# Fitting a nanobody to the cadherin domain of protocadherin alpha-9

The surface this nanobody covers is a patch of beta strands and neighbouring loops, with a bit of helix at one edge, on a cadherin domain of human protocadherin alpha-9. It offers a mix of hydrophobic, polar and charged side chains.

Target sequence: QLHYSVPEEAEHGTFVGRIAQDLGLELAELVPRLFQLDSKGRGDLLEVNLQNGILFVNSRIDREELCGRSAECSIHLEVIVDRPLQVFHVDVEVKDINDNPPVF

Starting nanobody: QVQLQESGGGLVQPGGSLRLSCAASGSDSRILIWGWYRQAPGKQREQVATINLKGRTYYADSVKGRFTISRDNAKNTVYLQMNSLKPEDTAVYYCNASVRSISGDLGDSWGQGTQVTVSS

Folding the sequences together gives this model.
Amino acid sequence: QLHYSVPEEAEHGTFVGRIAQDLGLELAELVPRLFQLDSKGRGDLLEVNLQNGILFVNSRIDREELCGRSAECSIHLEVIVDRPLQVFHVDVEVKDINDNPPVF
Amino acid sequence: QVQLQESGGGLVQPGGSLRLSCAASGSDSRILIWGWYRQAPGKQREQVATINLKGRTYYADSVKGRFTISRDNAKNTVYLQMNSLKPEDTAVYYCNASVRSISGDLGDSWGQGTQVTVSS
Repeated sequence: QLHYSVPEEAEHGTFVGRIAQDLGLELAELVPRLFQLDSKGRGDLLEVNLQNGILFVNSRIDREELCGRSAECSIHLEVIVDRPLQVFHVDVEVKDINDNPPVF
Repeated sequence: QVQLQESGGGLVQPGGSLRLSCAASGSDSRILIWGWYRQAPGKQREQVATINLKGRTYYADSVKGRFTISRDNAKNTVYLQMNSLKPEDTAVYYCNASVRSISGDLGDSWGQGTQVTVSS
């Protein structure tokens, strides 16, 4: 299972991770194996660029709208490839700005 | 489990067209990938076309440009439009759904098959 994080209010295009590399999938196999990112009904907040295998923010993330006041906020995704069918679990933590207090 | 019912097969002359349909029913399982496969007598079953949740498609080289897979999510149905049919396309065509159950189990569901015969 892969784990990534993004800050709240991350903008479109924000880098999240090298998801194809981290799953051990070659870039050349993504298209023939019908690589897809399943958000389980959470829309198109995150997407993968199939040319470079990068997971990125596709729509601006609003932590409050997504998770309310919850102390933990994660977007649970699955990567699905065919031939053979494989499903990989991916979690993207949405970090509160105040989760990282200043280091003196 | 997911139950699949194909329709639309038949006898057609070379150069003709057919449209296959496959409707899914029965289960809370999530269909991840729809597929059409075919098997001619004495041959192994082969992938013809598949389509995923995002609408990306794959076609076997032998049918590329002649066959089109599509889906209607509201009707829980997948289609195969087959144009410019050749005698080599004669086979039993099977609908396939690659599914994930609520409990997370992966599996395949298959239809019973529909015969397509391309002959003078």

The target's strands contribute Q36, L37, D38, E78, I80, V81, Q86 and V87, its loops add P32, L34, F35, D82, R83 and L85, and the helix supplies V31. Each mutant is built on the current lead, the best design so far, and compared with it. All structures and outcomes here are model predictions, untested by experiment.

## The three CDR loops

Q: What does L32F, which puts an aromatic ring into CDR1, do to the complex?

A: It is predicted to destabilize it greatly. The binder's L32 rests against target I80 and makes a backbone hydrogen bond to Q36. With phenylalanine, the nanobody cannot be placed reliably, which may mean the ring is too bulky for this spot.

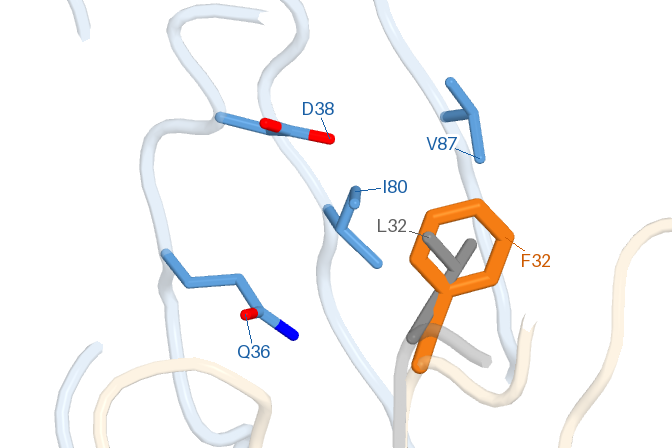
L32F near target Q36, D38, I80 and V87, with the old side chain in gray, the new one in orange and target residues in blue. Here and below, any dashes link polar atoms that lie close in one sampled model; the discussion ignores those that don't recur across predictions.

Q: How does R30Y, also in CDR1, fare?

A: It ranks lower. Arginine forms a salt bridge with target D38, whereas the uncharged tyrosine only grazes that residue. The binder's L53 also loses its packing against D38, so either loss could contribute.

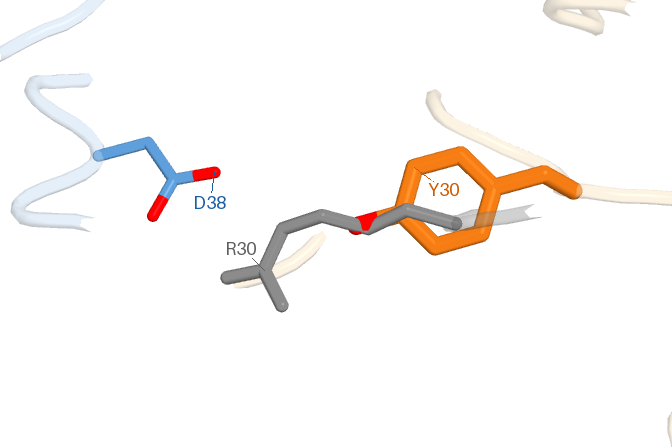
R30Y beside target D38.

Q: What about R100W in CDR3?

A: Computed binding goes down sharply. The binder's R100 lies against target E78 and forms a salt bridge with it, despite the nearby positive charge of target K40. Tryptophan yields no dependable binding geometry, suggesting that the charge pair is worth more than any relief from repulsion.

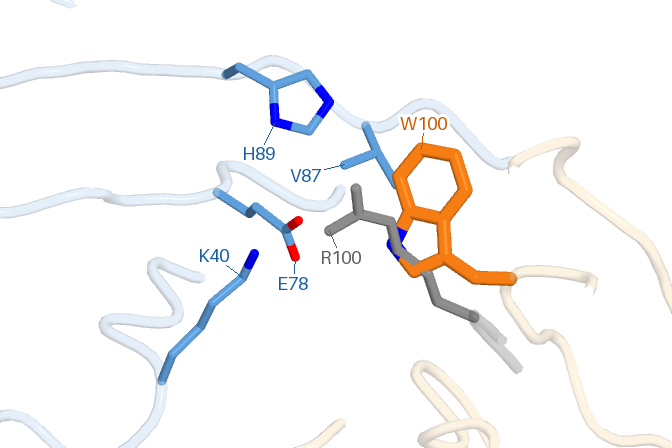
R100W with target K40, E78, V87 and H89.

Q: And the same substitution in CDR2, R56W?

A: The modelled interaction gets weaker. Tryptophan keeps arginine's contact with target L50 and adds L34, but hydrogen bonds shift elsewhere. The backbone bond to target Q36 passes from binder L32 to K54, and binder Q47 lets go of target R83. The extra packing apparently fails to pay for accommodating the ring.

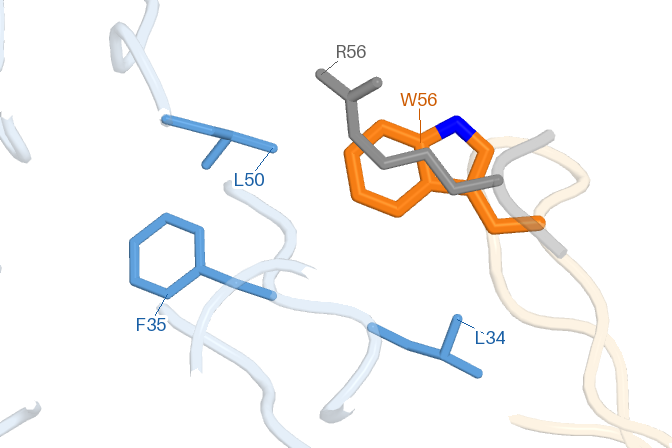
R56W with target L34, F35 and L50.

## CDR2 and the target stretch from V31 to D38

Q: What happens when Y58F removes a hydroxyl from CDR2?

A: The ranking is essentially unchanged, and the starting design remains the current lead. Tyrosine sits against target L34 and R83 and hydrogen bonds to R83, while phenylalanine settles against P32 and L34. Binder L53 also loses contact with target D38. The hydroxyl appears dispensable.

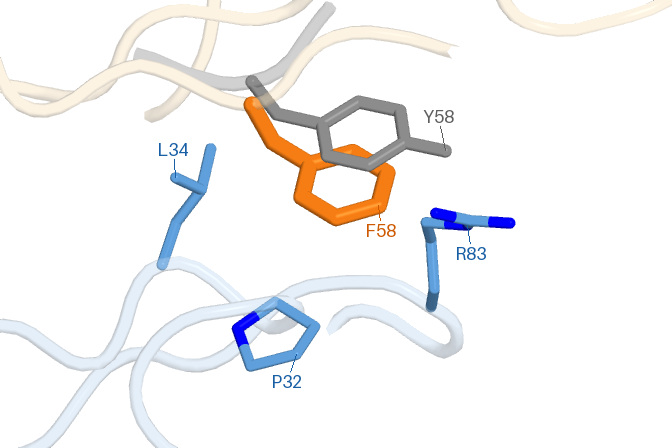
Y58F with target P32, L34 and R83.

Q: How does L53T, a smaller and more polar residue in CDR2, compare?

A: It is a predicted gain, and this mutant becomes the current lead. Leucine lies against target Q36 and D38, with a backbone hydrogen bond to Q36. Threonine gives up that packing but still hydrogen bonds to Q36, and its hydroxyl plausibly suits this polar patch better than a hydrocarbon does.

The binder's other residues adjust too. L32 reaches target L85, N52 hydrogen bonds to Q36, and K54 bonds to the backbone of L37. Gone are the L32 backbone bond to Q36, the Q47 bond to R83 and a salt bridge from K54 to target E47, so the gain may reflect the whole rearrangement.

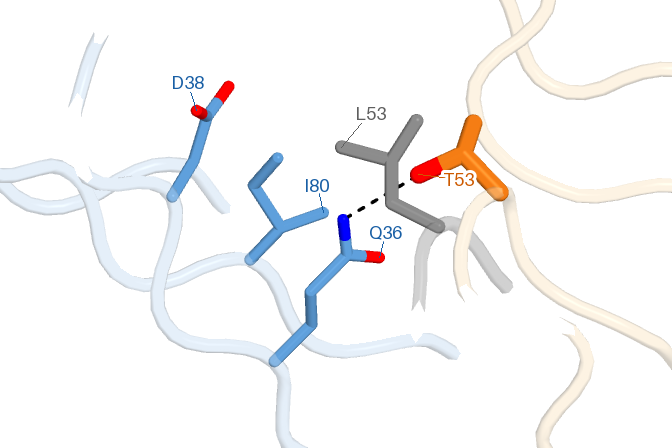
L53T with target Q36, D38 and I80.

Q: With T53 in place, what does Y58R do?

A: Computed binding goes down. In the current lead, the binder's Y58 covers target V31, P32 and L34. Arginine keeps L34 and hydrogen bonds to the backbone of P32, but it also presses against the positive R83. Repulsion and the loss of the ring are both likely costs.

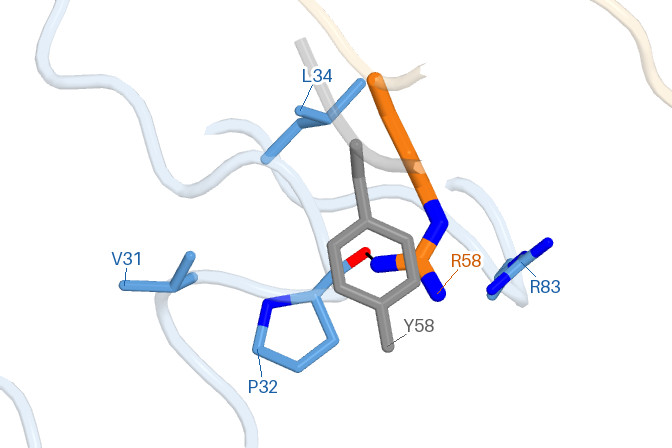
Y58R with target V31, P32, L34 and R83.

## Around the target loops bearing L34 and L85

Q: What is the effect of I33F in CDR1?

A: This mutant ranks lower. Isoleucine contacts target D82, while phenylalanine spreads across L34, I80, V81, D82 and L85. The contacts do not explain the loss, a reminder that touching more of the target need not mean fitting it better.

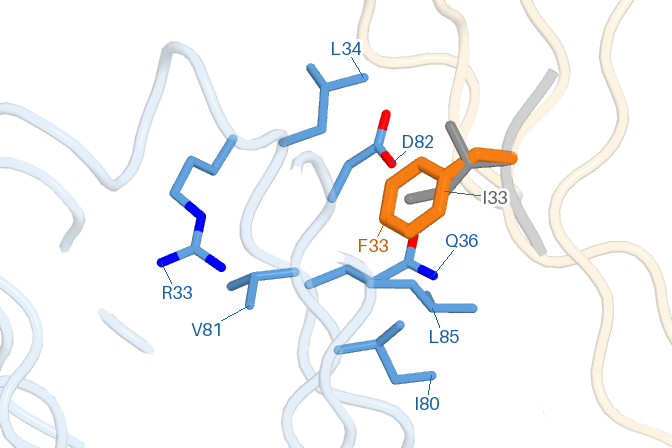
I33F among target L34, I80, V81, D82 and L85.

Q: What if N52L swaps a CDR2 amide for a hydrocarbon of similar size?

A: The result is a large predicted loss. Both side chains lie against target L34 and Q36, but only asparagine hydrogen bonds to Q36 and the backbone of L34. Leucine probably leaves polar target groups covered without a partner. New backbone bonds to Q36 from binder L32 and T53 do not make up the difference.

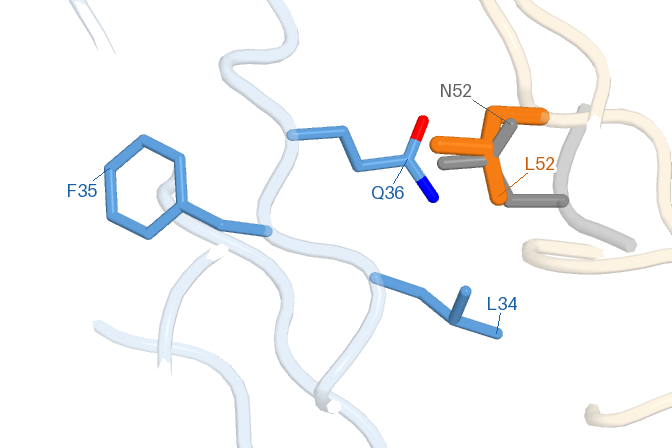
N52L with target L34, F35 and Q36.

Q: How does G107S, which adds a small side chain in CDR3, turn out?

A: The modelled interaction gets much weaker. Glycine and serine both merely brush target L85, so direct contacts explain little. Elsewhere, binder L32 comes away from target L85, and binder Y58 from L34. Glycine may permit a loop shape that keeps the rest of the interface seated.

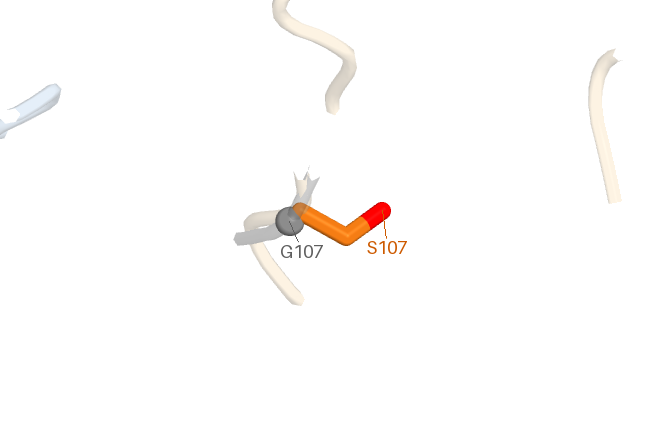
G107S, with no target residue near enough to be drawn.

Q: Back in CDR2, what comes of Y58L?

A: It is predicted to destabilize the complex. Leucine retains target P32 and L34 but misses V31, which tyrosine reaches. The binder also loses the N52 hydrogen bond and K54 packing at target Q36. Hydrophobicity alone seems insufficient here, and a broad, flat ring may fit better.

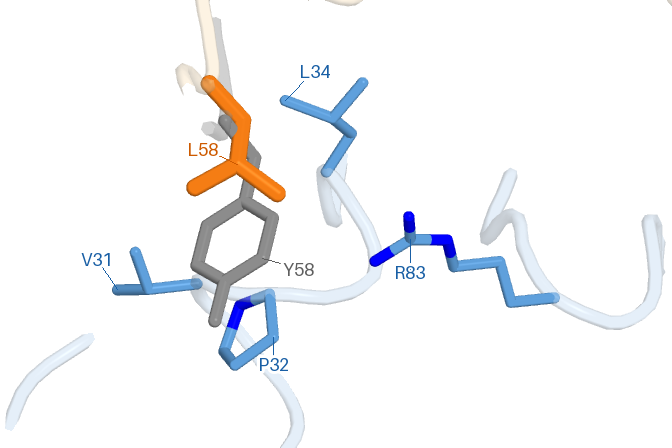
Y58L with target V31, P32, L34 and R83.

Q: Where does S98Y in CDR3 rank?

A: It ranks below the current lead. Tyrosine contacts target L85 just as serine does, gaining no new partner for its size. Binder L32 loses L85, and N52 and K54 give up contacts with target Q36, although L32 and Q47 gain hydrogen bonds. The ring may be nudging the interface out of position.

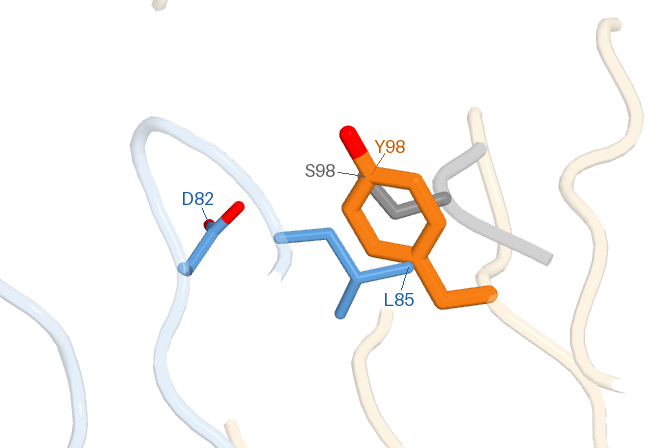
S98Y beside target D82 and L85.

## Charged and polar positions across the CDRs

Q: What does reversing a CDR2 charge with R56E do?

A: Computed binding goes up, and E56 joins T53 in the current lead. The arginine it replaces leans on target L34, while glutamate only skims L34 and F35, and binder N52 loses its hydrogen bond to Q36. These contacts do not account for the gain. One possibility is a better charge balance near target arginines such as R83.

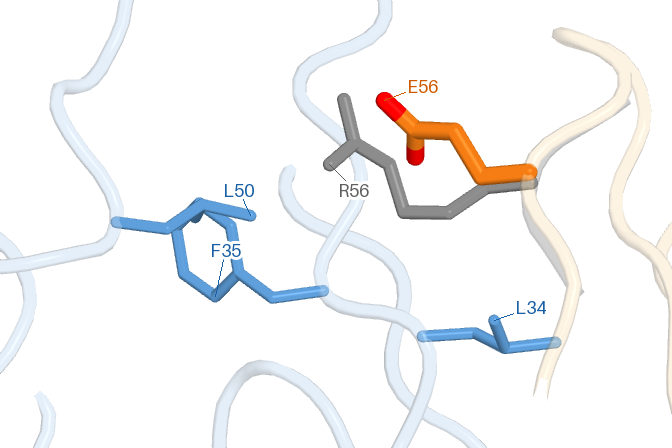
R56E with target L34, F35 and L50.

Q: What about an acidic residue two positions along, Y58D?

A: It ranks far lower. The binder's tyrosine covers target V31, P32 and L34, and with aspartate the model finds no convincing way to dock the nanobody. A short, charged side chain is presumably a poor match for that nonpolar surface.

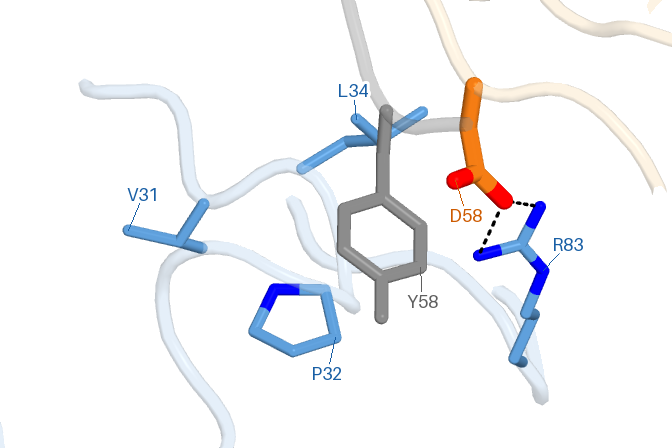
Y58D with target V31, P32, L34 and R83.

Q: How does the complex respond to S98K in CDR3?

A: Computed binding holds about level, so serine stays. Lysine keeps the contact with target L85 and adds a salt bridge to D82, while binder L106 loses touch with target Q86. The cost of ordering a flexible lysine and stripping away its water may cancel the benefit of the bridge.

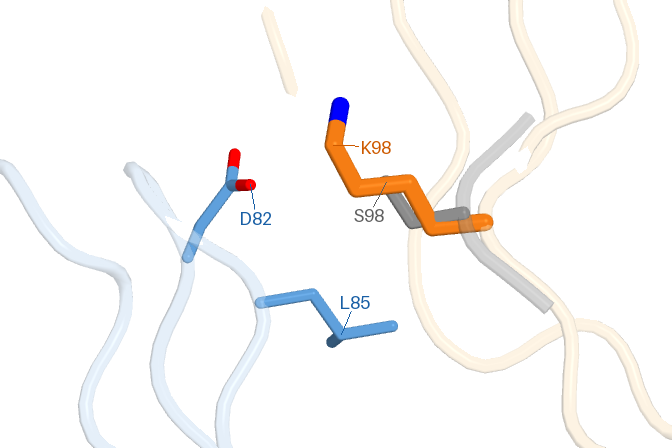
S98K beside target D82 and L85.

Q: What does R30H change in CDR1?

A: The ranking hardly moves, and the mutation is not kept. In the current lead, R30 has only a glancing contact with target D38, and histidine has no lasting partner. With the starting design's salt bridge already gone, there is probably less to lose than there is for R30Y.

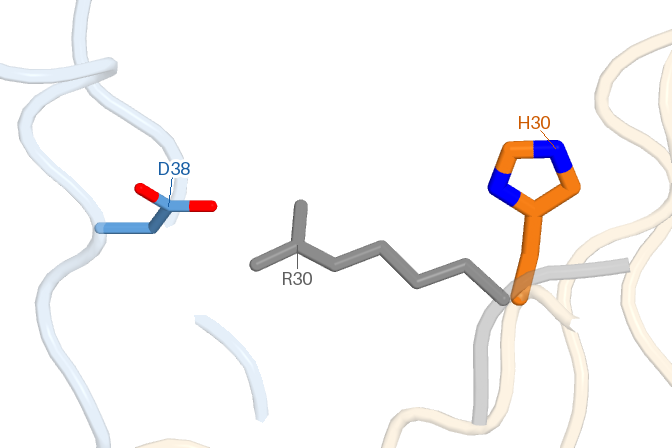
R30H beside target D38.

Q: How does R100I in CDR3 fare?

A: It is a predicted loss. Arginine pairs with target E78, whereas isoleucine makes no persistent contact, and binder N52 also slips off target L34. Together with R100W, this points to the value of a long, positive side chain here.

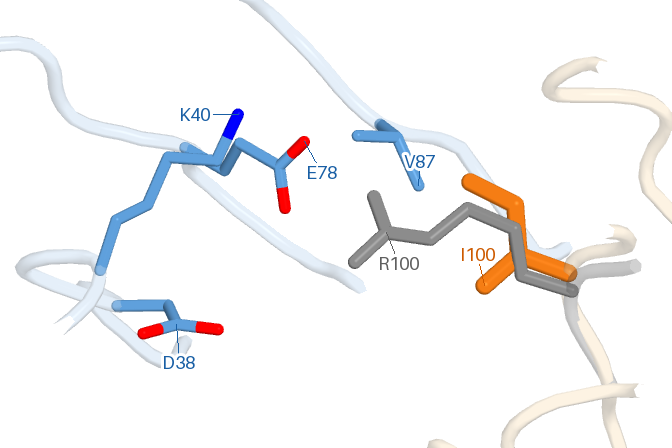
R100I with target D38, K40, E78 and V87.

Q: What happens when K54M removes a CDR2 charge but keeps a long side chain?

A: The modelled interaction becomes far weaker. Lysine and methionine both rest on target Q36, and binder Q47 even gains a hydrogen bond to R83, so the contacts leave the drop unexplained. Longer-range attraction between lysine and target acids such as D38 or E47 could be involved.

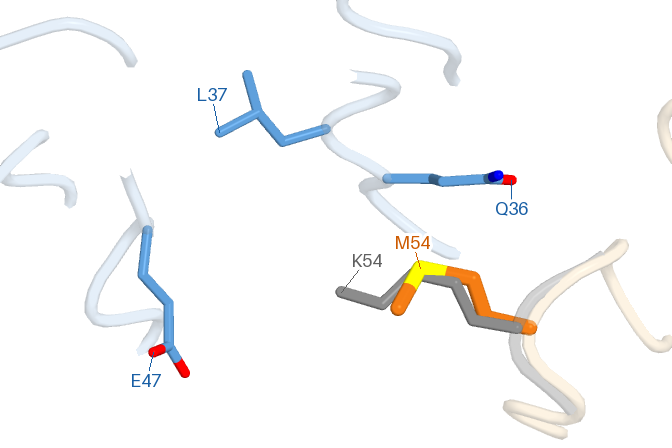
K54M with target Q36, L37 and E47.

Q: And L32N, a polar residue of similar size in CDR1?

A: It is predicted to destabilize the complex severely. The binder's leucine nestles against target I80 and L85, and the asparagine mutant has no trustworthy bound arrangement. An amide would likely have to shed water here without finding hydrogen bonds among those side chains.

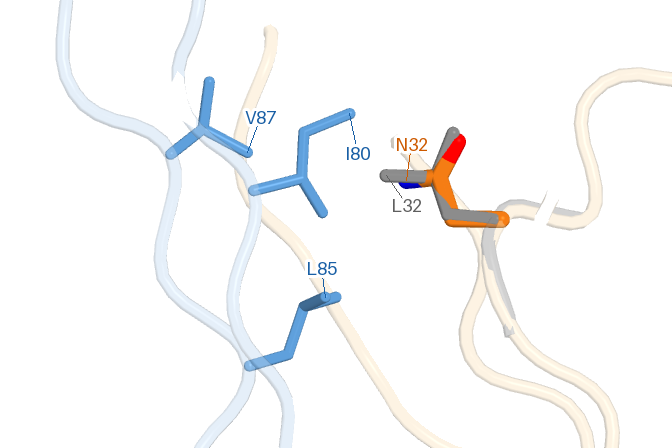
L32N laid onto the earlier design's pose, with target I80, L85 and V87.

## The whole interface

The best design is L53T + R56E. It ranks far higher than the starting nanobody, and its predicted interface carries moderate confidence.

Final sequence: QVQLQESGGGLVQPGGSLRLSCAASGSDSRILIWGWYRQAPGKQREQVATINTKGETYYADSVKGRFTISRDNAKNTVYLQMNSLKPEDTAVYYCNASVRSISGDLGDSWGQGTQVTVSS

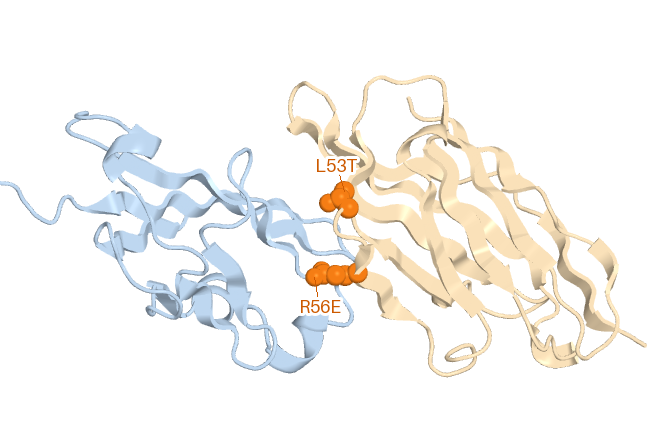
The final complex, with the target in pale blue, the binder in pale orange and the side chains changed by L53T + R56E as orange spheres.

## What this target wants from a binder

The predictions favor well-fitted hydrophobic contacts on two parts of the target. Around I80, L85 and V87, binder L32 and L106 supply the packing, and leucine at position 32 does far better than a larger ring or a polar amide. Over V31, P32 and L34, binder position 58 prefers an aromatic ring: tyrosine and phenylalanine rank alike, while leucine, arginine and especially aspartate fall short.

Between these patches, around target Q36, the predictions favor a polar CDR2, with asparagine at 52 to bond to the backbone of L34, threonine at 53 to bond to Q36, and lysine at 54. Position 56 does better with glutamate than with arginine, for reasons that remain uncertain. In CDR3, they favor arginine at 100 opposite target E78 and glycine at 107, while position 98 accepts serine or lysine.

The predictions argue against hydrophobic replacements for binder N52, K54 or R100, and against new aromatic bulk at 30, 32, 33, 56 or 98. On this surface, added contact alone is a poor guide to computed binding, and matching each side chain's size and polarity to its patch appears to matter more.